Engineer: The target is a bacterial Rrf2 family transcriptional regulator.

Its sequence is: MKLSSKGRYAVRALFDIAFYNEGRPTQVKDIAERQGIPPRFLEQIFQELKRAGIVGSKRGPQGGYLLAQSADAIRLGDIVRALEGPISLGGEESVDVDALETNQRSPRTRSEAATPRASAATRRPRRDSRGGQLATDSVFRDLSAQVEACFDAITVADVCARAHQLGIKKPHPQGYVYVI

The starting minibinder is: MGEAYEILERLEKDENATIKDVARLHSFIMEKDVKDDELYIRTMHLFMAVIARKGLTDESRMFLNFGFEEFKKEMPKDLAKELKKELKEFIASQ

Predicted complex (target, then binder):
């Protein structure tokens, strides 16, 4: 699992609003230009984020998209879930607790007398084959939870703080320095 | 003639065209509301040509799929189905 390109663009767009305009309404064209995101695609991202309650929009000449929550309340995990769905590495197939307990049950040491069966009765899947899938799925569920916690530990405000640590200047008039 | 075709033809000849260049052409076509199936098809072929040259990445797949889904809404259904099949076969070959 990795943060998709859509997710990375969304984080950059939210960072832009927070860092350069303090979360206030910002025009799509300005964000698209600063962040190098095709404008039509950025609009799609904002519509998805709006449906998730992460951004709002304001009409008119002073309008644009704005943060609907403070930058320190918007977690990267919220962004990923809004755009990509649940954060997972797999393992969801084994969420049934009863399946785990059932998997440990084994037939009684086959005292052959217990099988007085007519012919070729089809056997159920072997119990041993489920144990490995249950164990590995359990590990992947644990890893998925750790990954989700990592995404949820970082906010848009943290991205802004990192920009300050890297020496990226706050909004500036004409003295803004970057390479294009 | 049309600005969209001029941009398209320039990018078709540009060995250094990037996937973002084609995505910006797509944005231009959609913003100007240009209804032209040939333009849509050639633009999708340009996406594929850039991918063939520079490699299939998460970003290039994203822009290819996004571009197709937007053009599909403006195309005859049979034509969109044929284009989708071409795109799927192209992706599988990468």

Analyst: Every structure and binding outcome here comes from computation, not from experimental measurement.

Engineer: The first mutant is Asp58Lys, in the binder's fourth helix. What does it do?

Analyst: Asp58 hydrogen-bonds to the side chain and backbone of target Ser5. The substitution is predicted to destabilize the complex, and no reliable pose emerges. Lysine cannot accept hydrogen bonds as aspartate does, which may be the reason. The starting design remains the baseline.

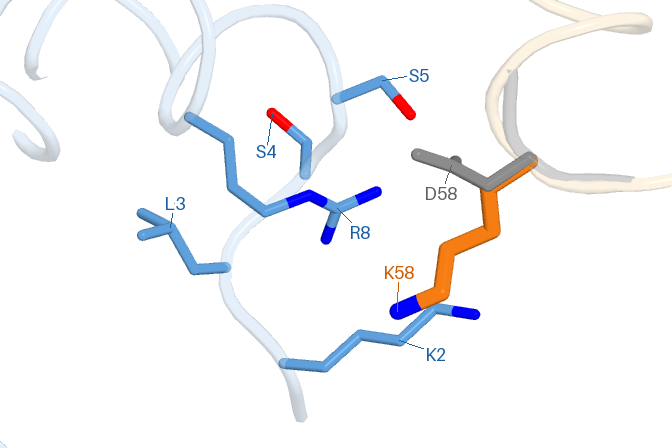
Asp58Lys is overlaid on the earlier pose near target Lys2, Ser4 and Ser5, with the old side chain gray, the new one orange and target residues blue. Each close-up shows one of several predicted models, with close polar atoms joined by dashes; the description keeps to bonds found in a majority of the models.

Engineer: What about Glu69Lys, in the same helix?

Analyst: Glu69 has no consistent contact with the target. Lysine is predicted to stabilize the complex greatly, and this mutant becomes the baseline. Lys69 only grazes target Gln44, while binder His26 now rests against target Arg40. These small changes do not fully explain so large an effect.

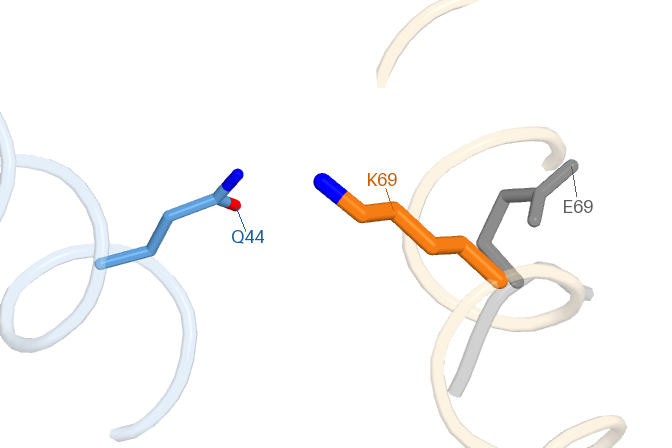
Glu69Lys is shown beside target Gln44.

Engineer: How do Glu31Met and Phe63Ser fare together?

Analyst: Glu31, in helix 2, makes no lasting target contact, while Phe63, in helix 4, lies against target Tyr9, Pro38 and Phe41. The pair is predicted to destabilize the complex severely, so the baseline stays. There is no dependable pose. Removing an aromatic ring from that hydrophobic patch is a plausible cause, though the two effects cannot be separated.

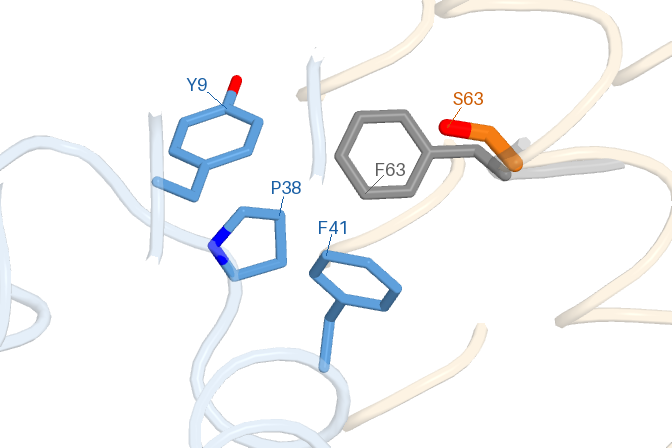
Phe63Ser is overlaid on the earlier pose with target Tyr9, Pro38 and Phe41.

Engineer: And Val34Ile with Met75Leu?

Analyst: Both positions lie in binder loops, without regular target contact. Predicted stability is essentially unchanged, and neither substitution is kept. The new side chains also stay off the target, so these conservative swaps probably leave the interface alone.

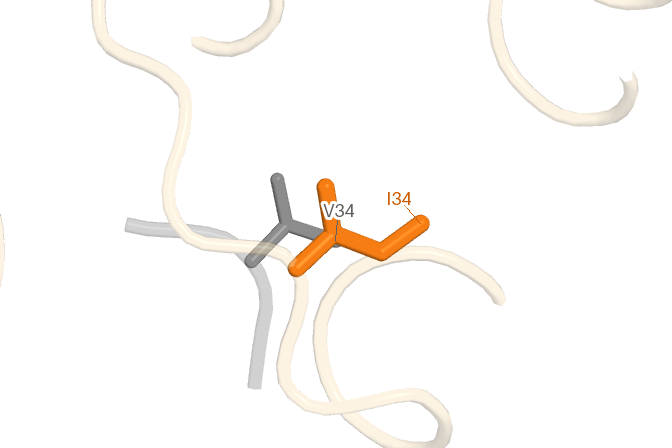
Val34Ile is shown with no target residue close enough to draw.

Engineer: What happens with Asp33Lys and His45Arg?

Analyst: Neither Asp33, in a loop, nor His45, in helix 3, engages the target. Together the substitutions are predicted to destabilize the complex, and both are dropped. The new residues make no steady contact either, but binder Glu70 loses its packing against target Arg40. Added positive charge may suit this basic site poorly, although no direct contact explains the result.

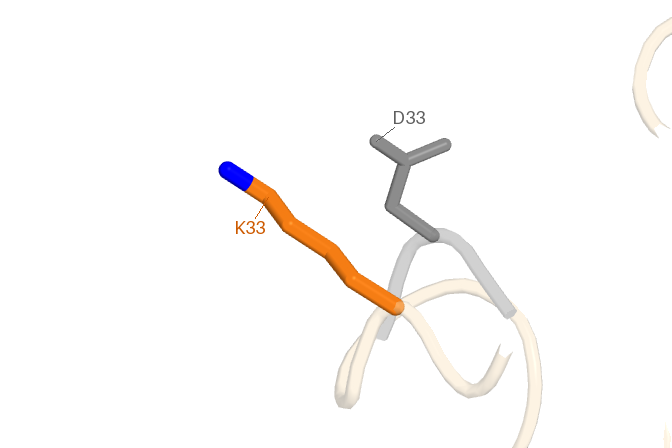
Asp33Lys appears without any target residue in drawing range.

Engineer: What does Asp58Phe do?

Analyst: It replaces the aspartate that hydrogen-bonds to target Ser5. The prediction is a strongly destabilized complex, leaving the baseline as it is. No trustworthy pose results. Like lysine, phenylalanine probably fails to replace a small hydrogen-bond acceptor at the start of the target's helix.

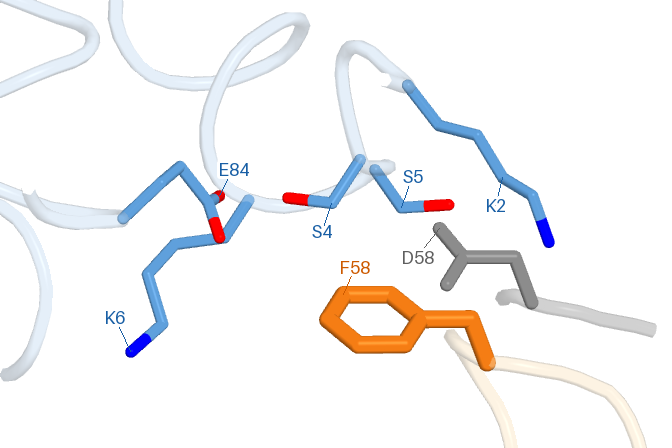
Asp58Phe is shown with target Lys2, Ser4, Ser5, Lys6 and Glu84.

Engineer: How about Met62Val plus Glu70Trp, both in helix 4?

Analyst: Met62 nestles among target Ser5, Lys6, Tyr9 and Phe41, and Glu70 lies against target Arg40, forming a salt bridge. This mutant is predicted to destabilize the complex greatly and is set aside. Its pose is uncertain. It shortens a hydrophobic side chain and removes a charge pair, and either or both could be responsible.

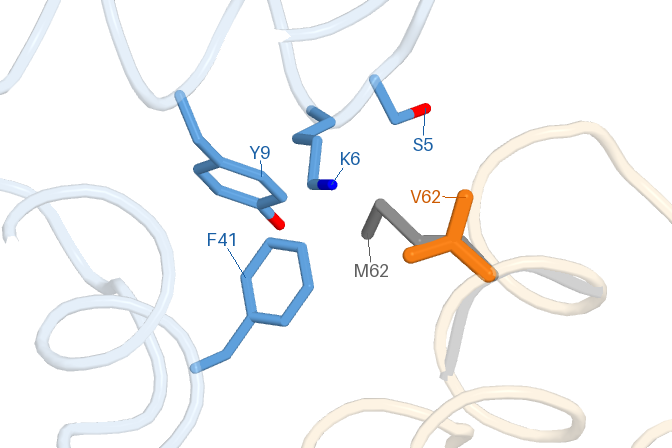
Met62Val is overlaid on the earlier pose among target Ser5, Lys6, Tyr9 and Phe41.

Engineer: And Met62Tyr by itself?

Analyst: Here a ring replaces the methionine lying against target Ser5, Lys6, Tyr9 and Phe41. That is predicted to destabilize the complex, so methionine stays. Tyr62 contacts target Lys6, Phe41 and Gln44, hydrogen-bonding to Gln44 and the Phe41 backbone. Binder Ala23 and His26 gain contact with target Phe41, and binder Asp58 with target Ser4. However, position 62 leaves target Ser5 and Tyr9, and binder Glu70 stops packing against target Arg40. The new contacts apparently do not make up for the fit of the flexible methionine.

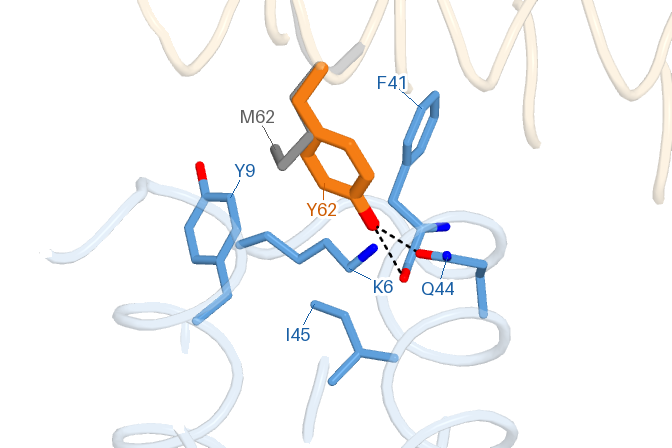
Met62Tyr is shown near target Lys6, Tyr9, Phe41 and Gln44, with the old binder overlaid on the new pose.

Engineer: What comes of Arg24Asn, in helix 2?

Analyst: Arg24 leans on target Pro38. Asparagine is predicted to stabilize the complex and joins Lys69 in the baseline. Asn24 only brushes target Pro38 and Pro39, so extra packing is an unlikely explanation. Shedding a positive charge near a basic surface may help.

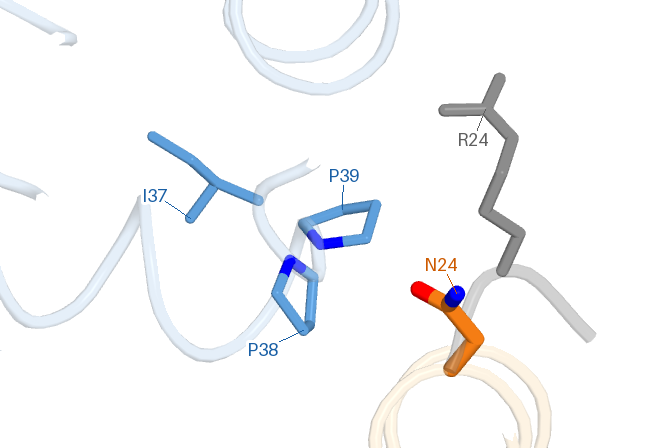
Arg24Asn is shown beside target Ile37, Pro38 and Pro39.

Engineer: How does Glu70Arg compare with that baseline?

Analyst: Glu70 supplies packing and a salt bridge to target Arg40. Reversing its charge is predicted to destabilize the complex sharply, and glutamate is retained. No reliable pose is found, plausibly because an attraction becomes a repulsion between arginines.

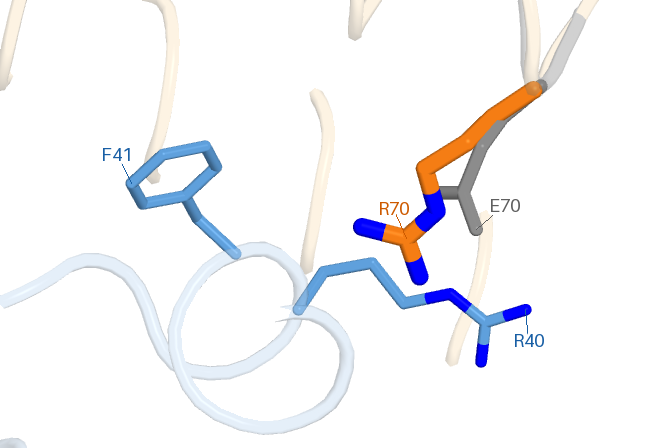
Glu70Arg is overlaid on the earlier pose near target Arg40 and Phe41.

Engineer: What about Met62Val alone?

Analyst: The methionine again starts out touching target Ser5, Lys6, Tyr9 and Phe41. Valine is predicted to destabilize the complex and is not adopted. It reaches only target Phe41, and the binder shifts. A short, branched side chain seems unable to span this surface. Taken with tyrosine, this suggests that both reach and shape matter.

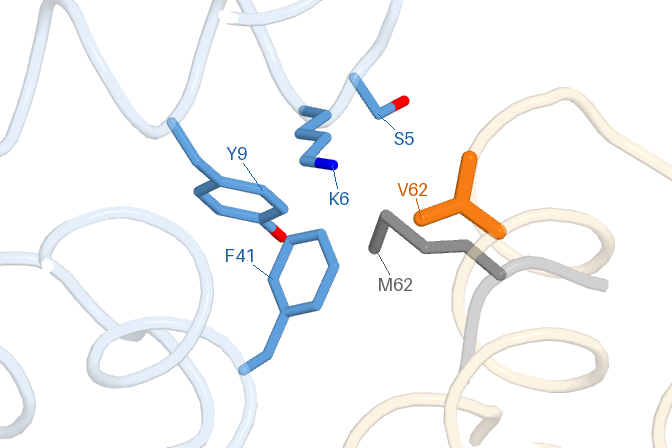
Met62Val is shown among target Ser5, Lys6, Tyr9 and Phe41.

Engineer: What follows from Ala23Ile with Asn65Arg?

Analyst: Ala23, in helix 2, touches target Pro38, and Asn65, in helix 4, touches target Leu100. A large destabilization is predicted, so neither substitution carries forward. The mutant has no convincing pose. Isoleucine might crowd a tight spot, or arginine might add unfavorable bulk and charge, but neither effect is isolated.

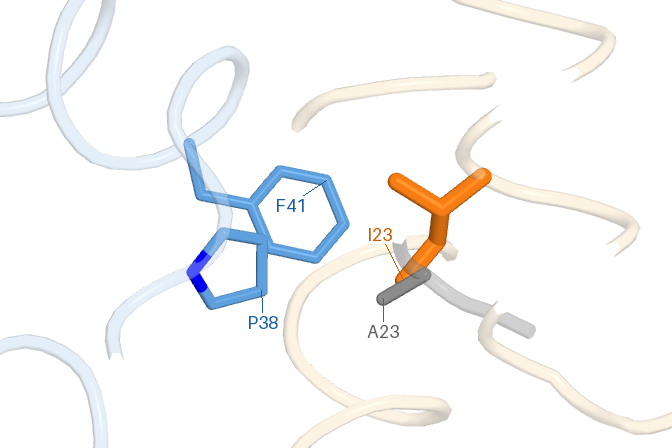
Ala23Ile is shown with target Pro38 and Phe41.

Engineer: And Ser27Glu with Gly67Trp?

Analyst: Ser27, in helix 2, sits against target Pro39 and Arg40 and hydrogen-bonds to the latter's backbone. Gly67, in helix 4, has no stable target contact. The combination is predicted to destabilize the complex heavily, and the baseline holds. Glu27 keeps the serine's contacts and Trp67 stays off the target, but the pose moves. Binder Asp58 gains a salt bridge to target Lys2, while binder Lys20 leaves target Gly36 and Arg12, and binder Ala23 leaves target Pro38. Added bulk at either position may alter how the helices sit.

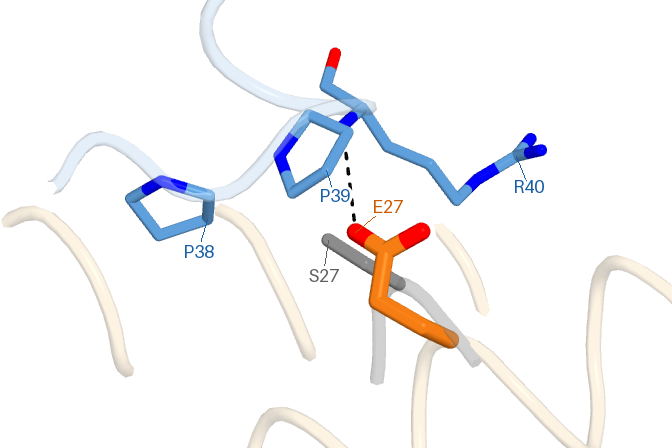
Ser27Glu is shown beside target Pro38, Pro39 and Arg40.

Engineer: How do Asn24Trp and Glu59Met fare?

Analyst: Asn24 lightly touches target Pro38 and Pro39. Glu59, in helix 4, lies against target Tyr9 and hydrogen-bonds to it, while its backbone bonds to target Ser5. These substitutions are predicted to destabilize the complex greatly and are discarded. Trp24 covers target Ala32, Ile37, Pro38 and Pro39, whereas Met59 simply rests on target Ser5. Target Phe41 gains binder Ala23 as a neighbor but loses binder Met62. The lost hydrogen bonds and altered packing may outweigh the tryptophan's wider coverage, though neither substitution can be blamed alone.

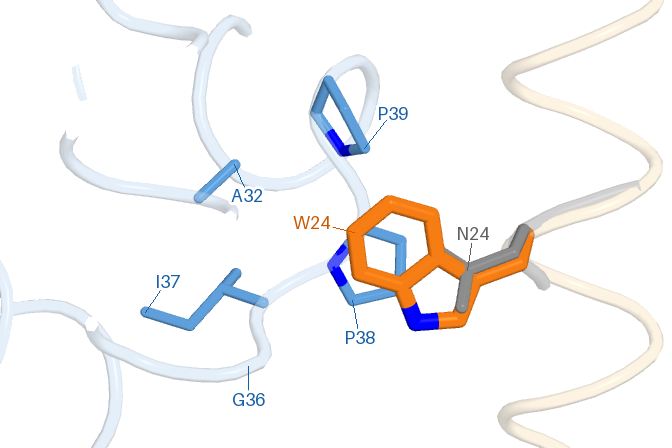
Asn24Trp is shown with target Ala32, Gly36, Ile37, Pro38 and Pro39.

Engineer: What about Lys20Leu with Leu87Val?

Analyst: Lys20, in helix 2, hydrogen-bonds to the backbone of target Gly36 but sits near the like charge of target Arg12. Leu87, in helix 5, does not engage the target. The pair is predicted to stabilize the complex, and both enter the baseline. Leu20 settles against target Pro38, and Val87 makes no steady contact. Trading repulsion for hydrophobic packing could be worth the lost hydrogen bond, but a contribution from Val87 cannot be excluded.

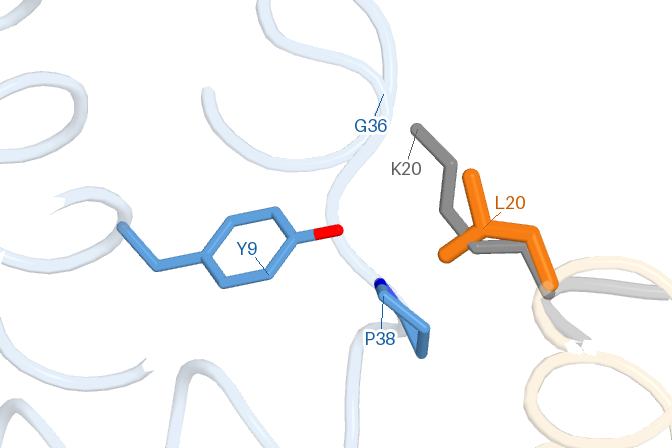
Lys20Leu is shown near target Tyr9, Gly36 and Pro38.

Engineer: What does Glu70Tyr do?

Analyst: Glu70 still pairs with target Arg40. Tyrosine is predicted to destabilize the complex strongly, so glutamate stays. Tyr70 just skims target Gln44, and binder His26 also loses contact with target Arg40. Since a neutral ring fares poorly, as arginine does, the negative charge itself probably matters.

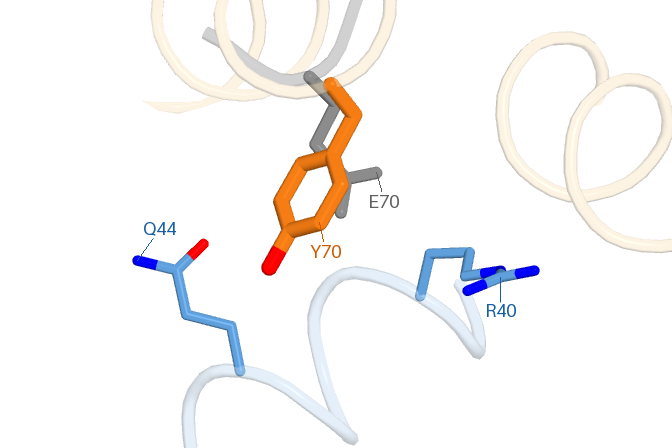
Glu70Tyr is shown with target Arg40 and Gln44.

Engineer: And His26Trp, in helix 2?

Analyst: His26 rests against target Arg40. The larger ring is predicted to destabilize the complex and is not kept. Trp26 touches both Arg40 and Phe41 on the target, but binder Ala23 comes away from target Pro38. The extra bulk may disturb the close fit of helix 2.

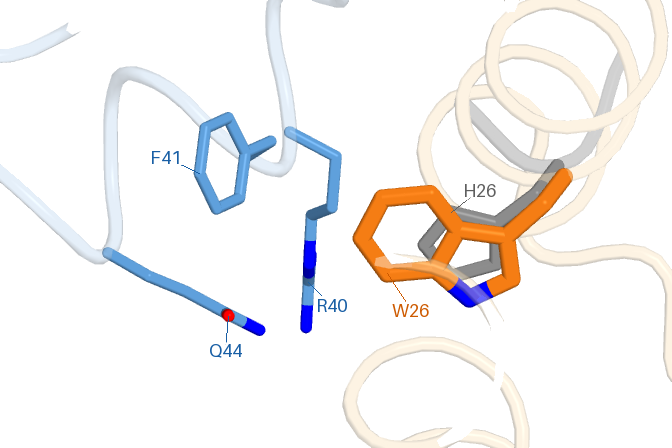
His26Trp is shown near target Arg40, Phe41 and Gln44.

Engineer: What happens when Asn24Met accompanies Glu70Tyr?

Analyst: Asn24 grazes target Pro38 and Pro39, and Glu70 holds the salt bridge to target Arg40. The complex is predicted to be far less stable, and the baseline is unchanged. No dependable pose emerges. Glu70Tyr alone has a large effect, so the missing salt bridge may be explanation enough, leaving the role of Met24 unclear.

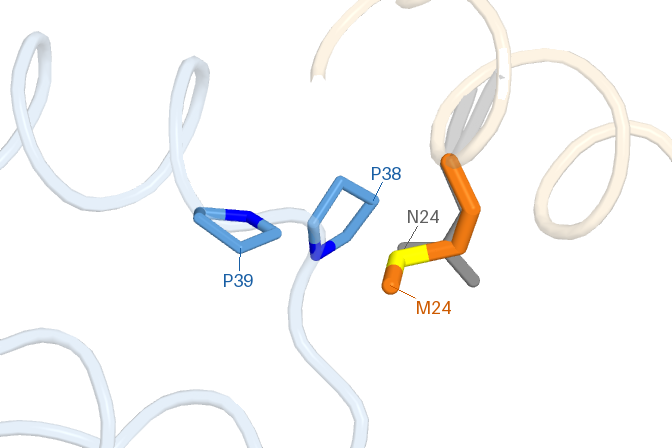
Asn24Met is overlaid on the earlier pose beside target Pro38 and Pro39.

Engineer: Which design comes out best overall?

Analyst: It carries Lys20Leu, Arg24Asn, Glu69Lys and Leu87Val. Together they are predicted to stabilize the complex greatly relative to the start, and the interface is modelled with confidence.

Its sequence is: MGEAYEILERLEKDENATILDVANLHSFIMEKDVKDDELYIRTMHLFMAVIARKGLTDESRMFLNFGFKEFKKEMPKDLAKELKKEVKEFIASQ

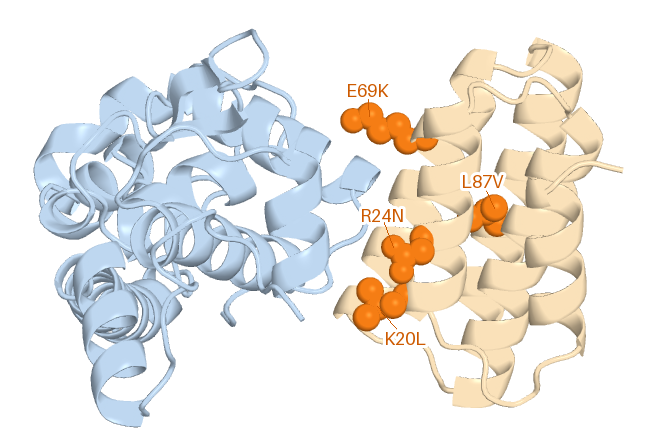
The whole final complex is shown with the target pale blue, the binder pale orange and the side chains that differ from the start as orange spheres.

Engineer: So what does this target want from a binder?

Analyst: The predictions favor a hydrophobic center on binder helix 4, with flexible Met62 and aromatic Phe63 and Phe66 covering the patch around target Tyr9, Pro38 and Phe41. The case for Phe66 rests on contacts alone. Acidic binder residues flank that center: Asp58 hydrogen-bonds to target Ser5, Glu59 to target Tyr9, and Glu70 forms a salt bridge with target Arg40.

Along binder helix 2, they favor modestly sized Ala23, Asn24, His26 and Ser27 facing target Pro38 through Arg40, with the binder's hydrophobic Leu20 and Met30 at either end. Neutral residues appear preferable to positive ones at positions 20 and 24, although lysine is favored over glutamate at 69, so charge has to be judged position by position. The predictions argue against removing the acids at 58 and 70, putting valine or tyrosine at 62, and adding bulk where helix 2 already fits closely, even when the larger residue makes new contacts.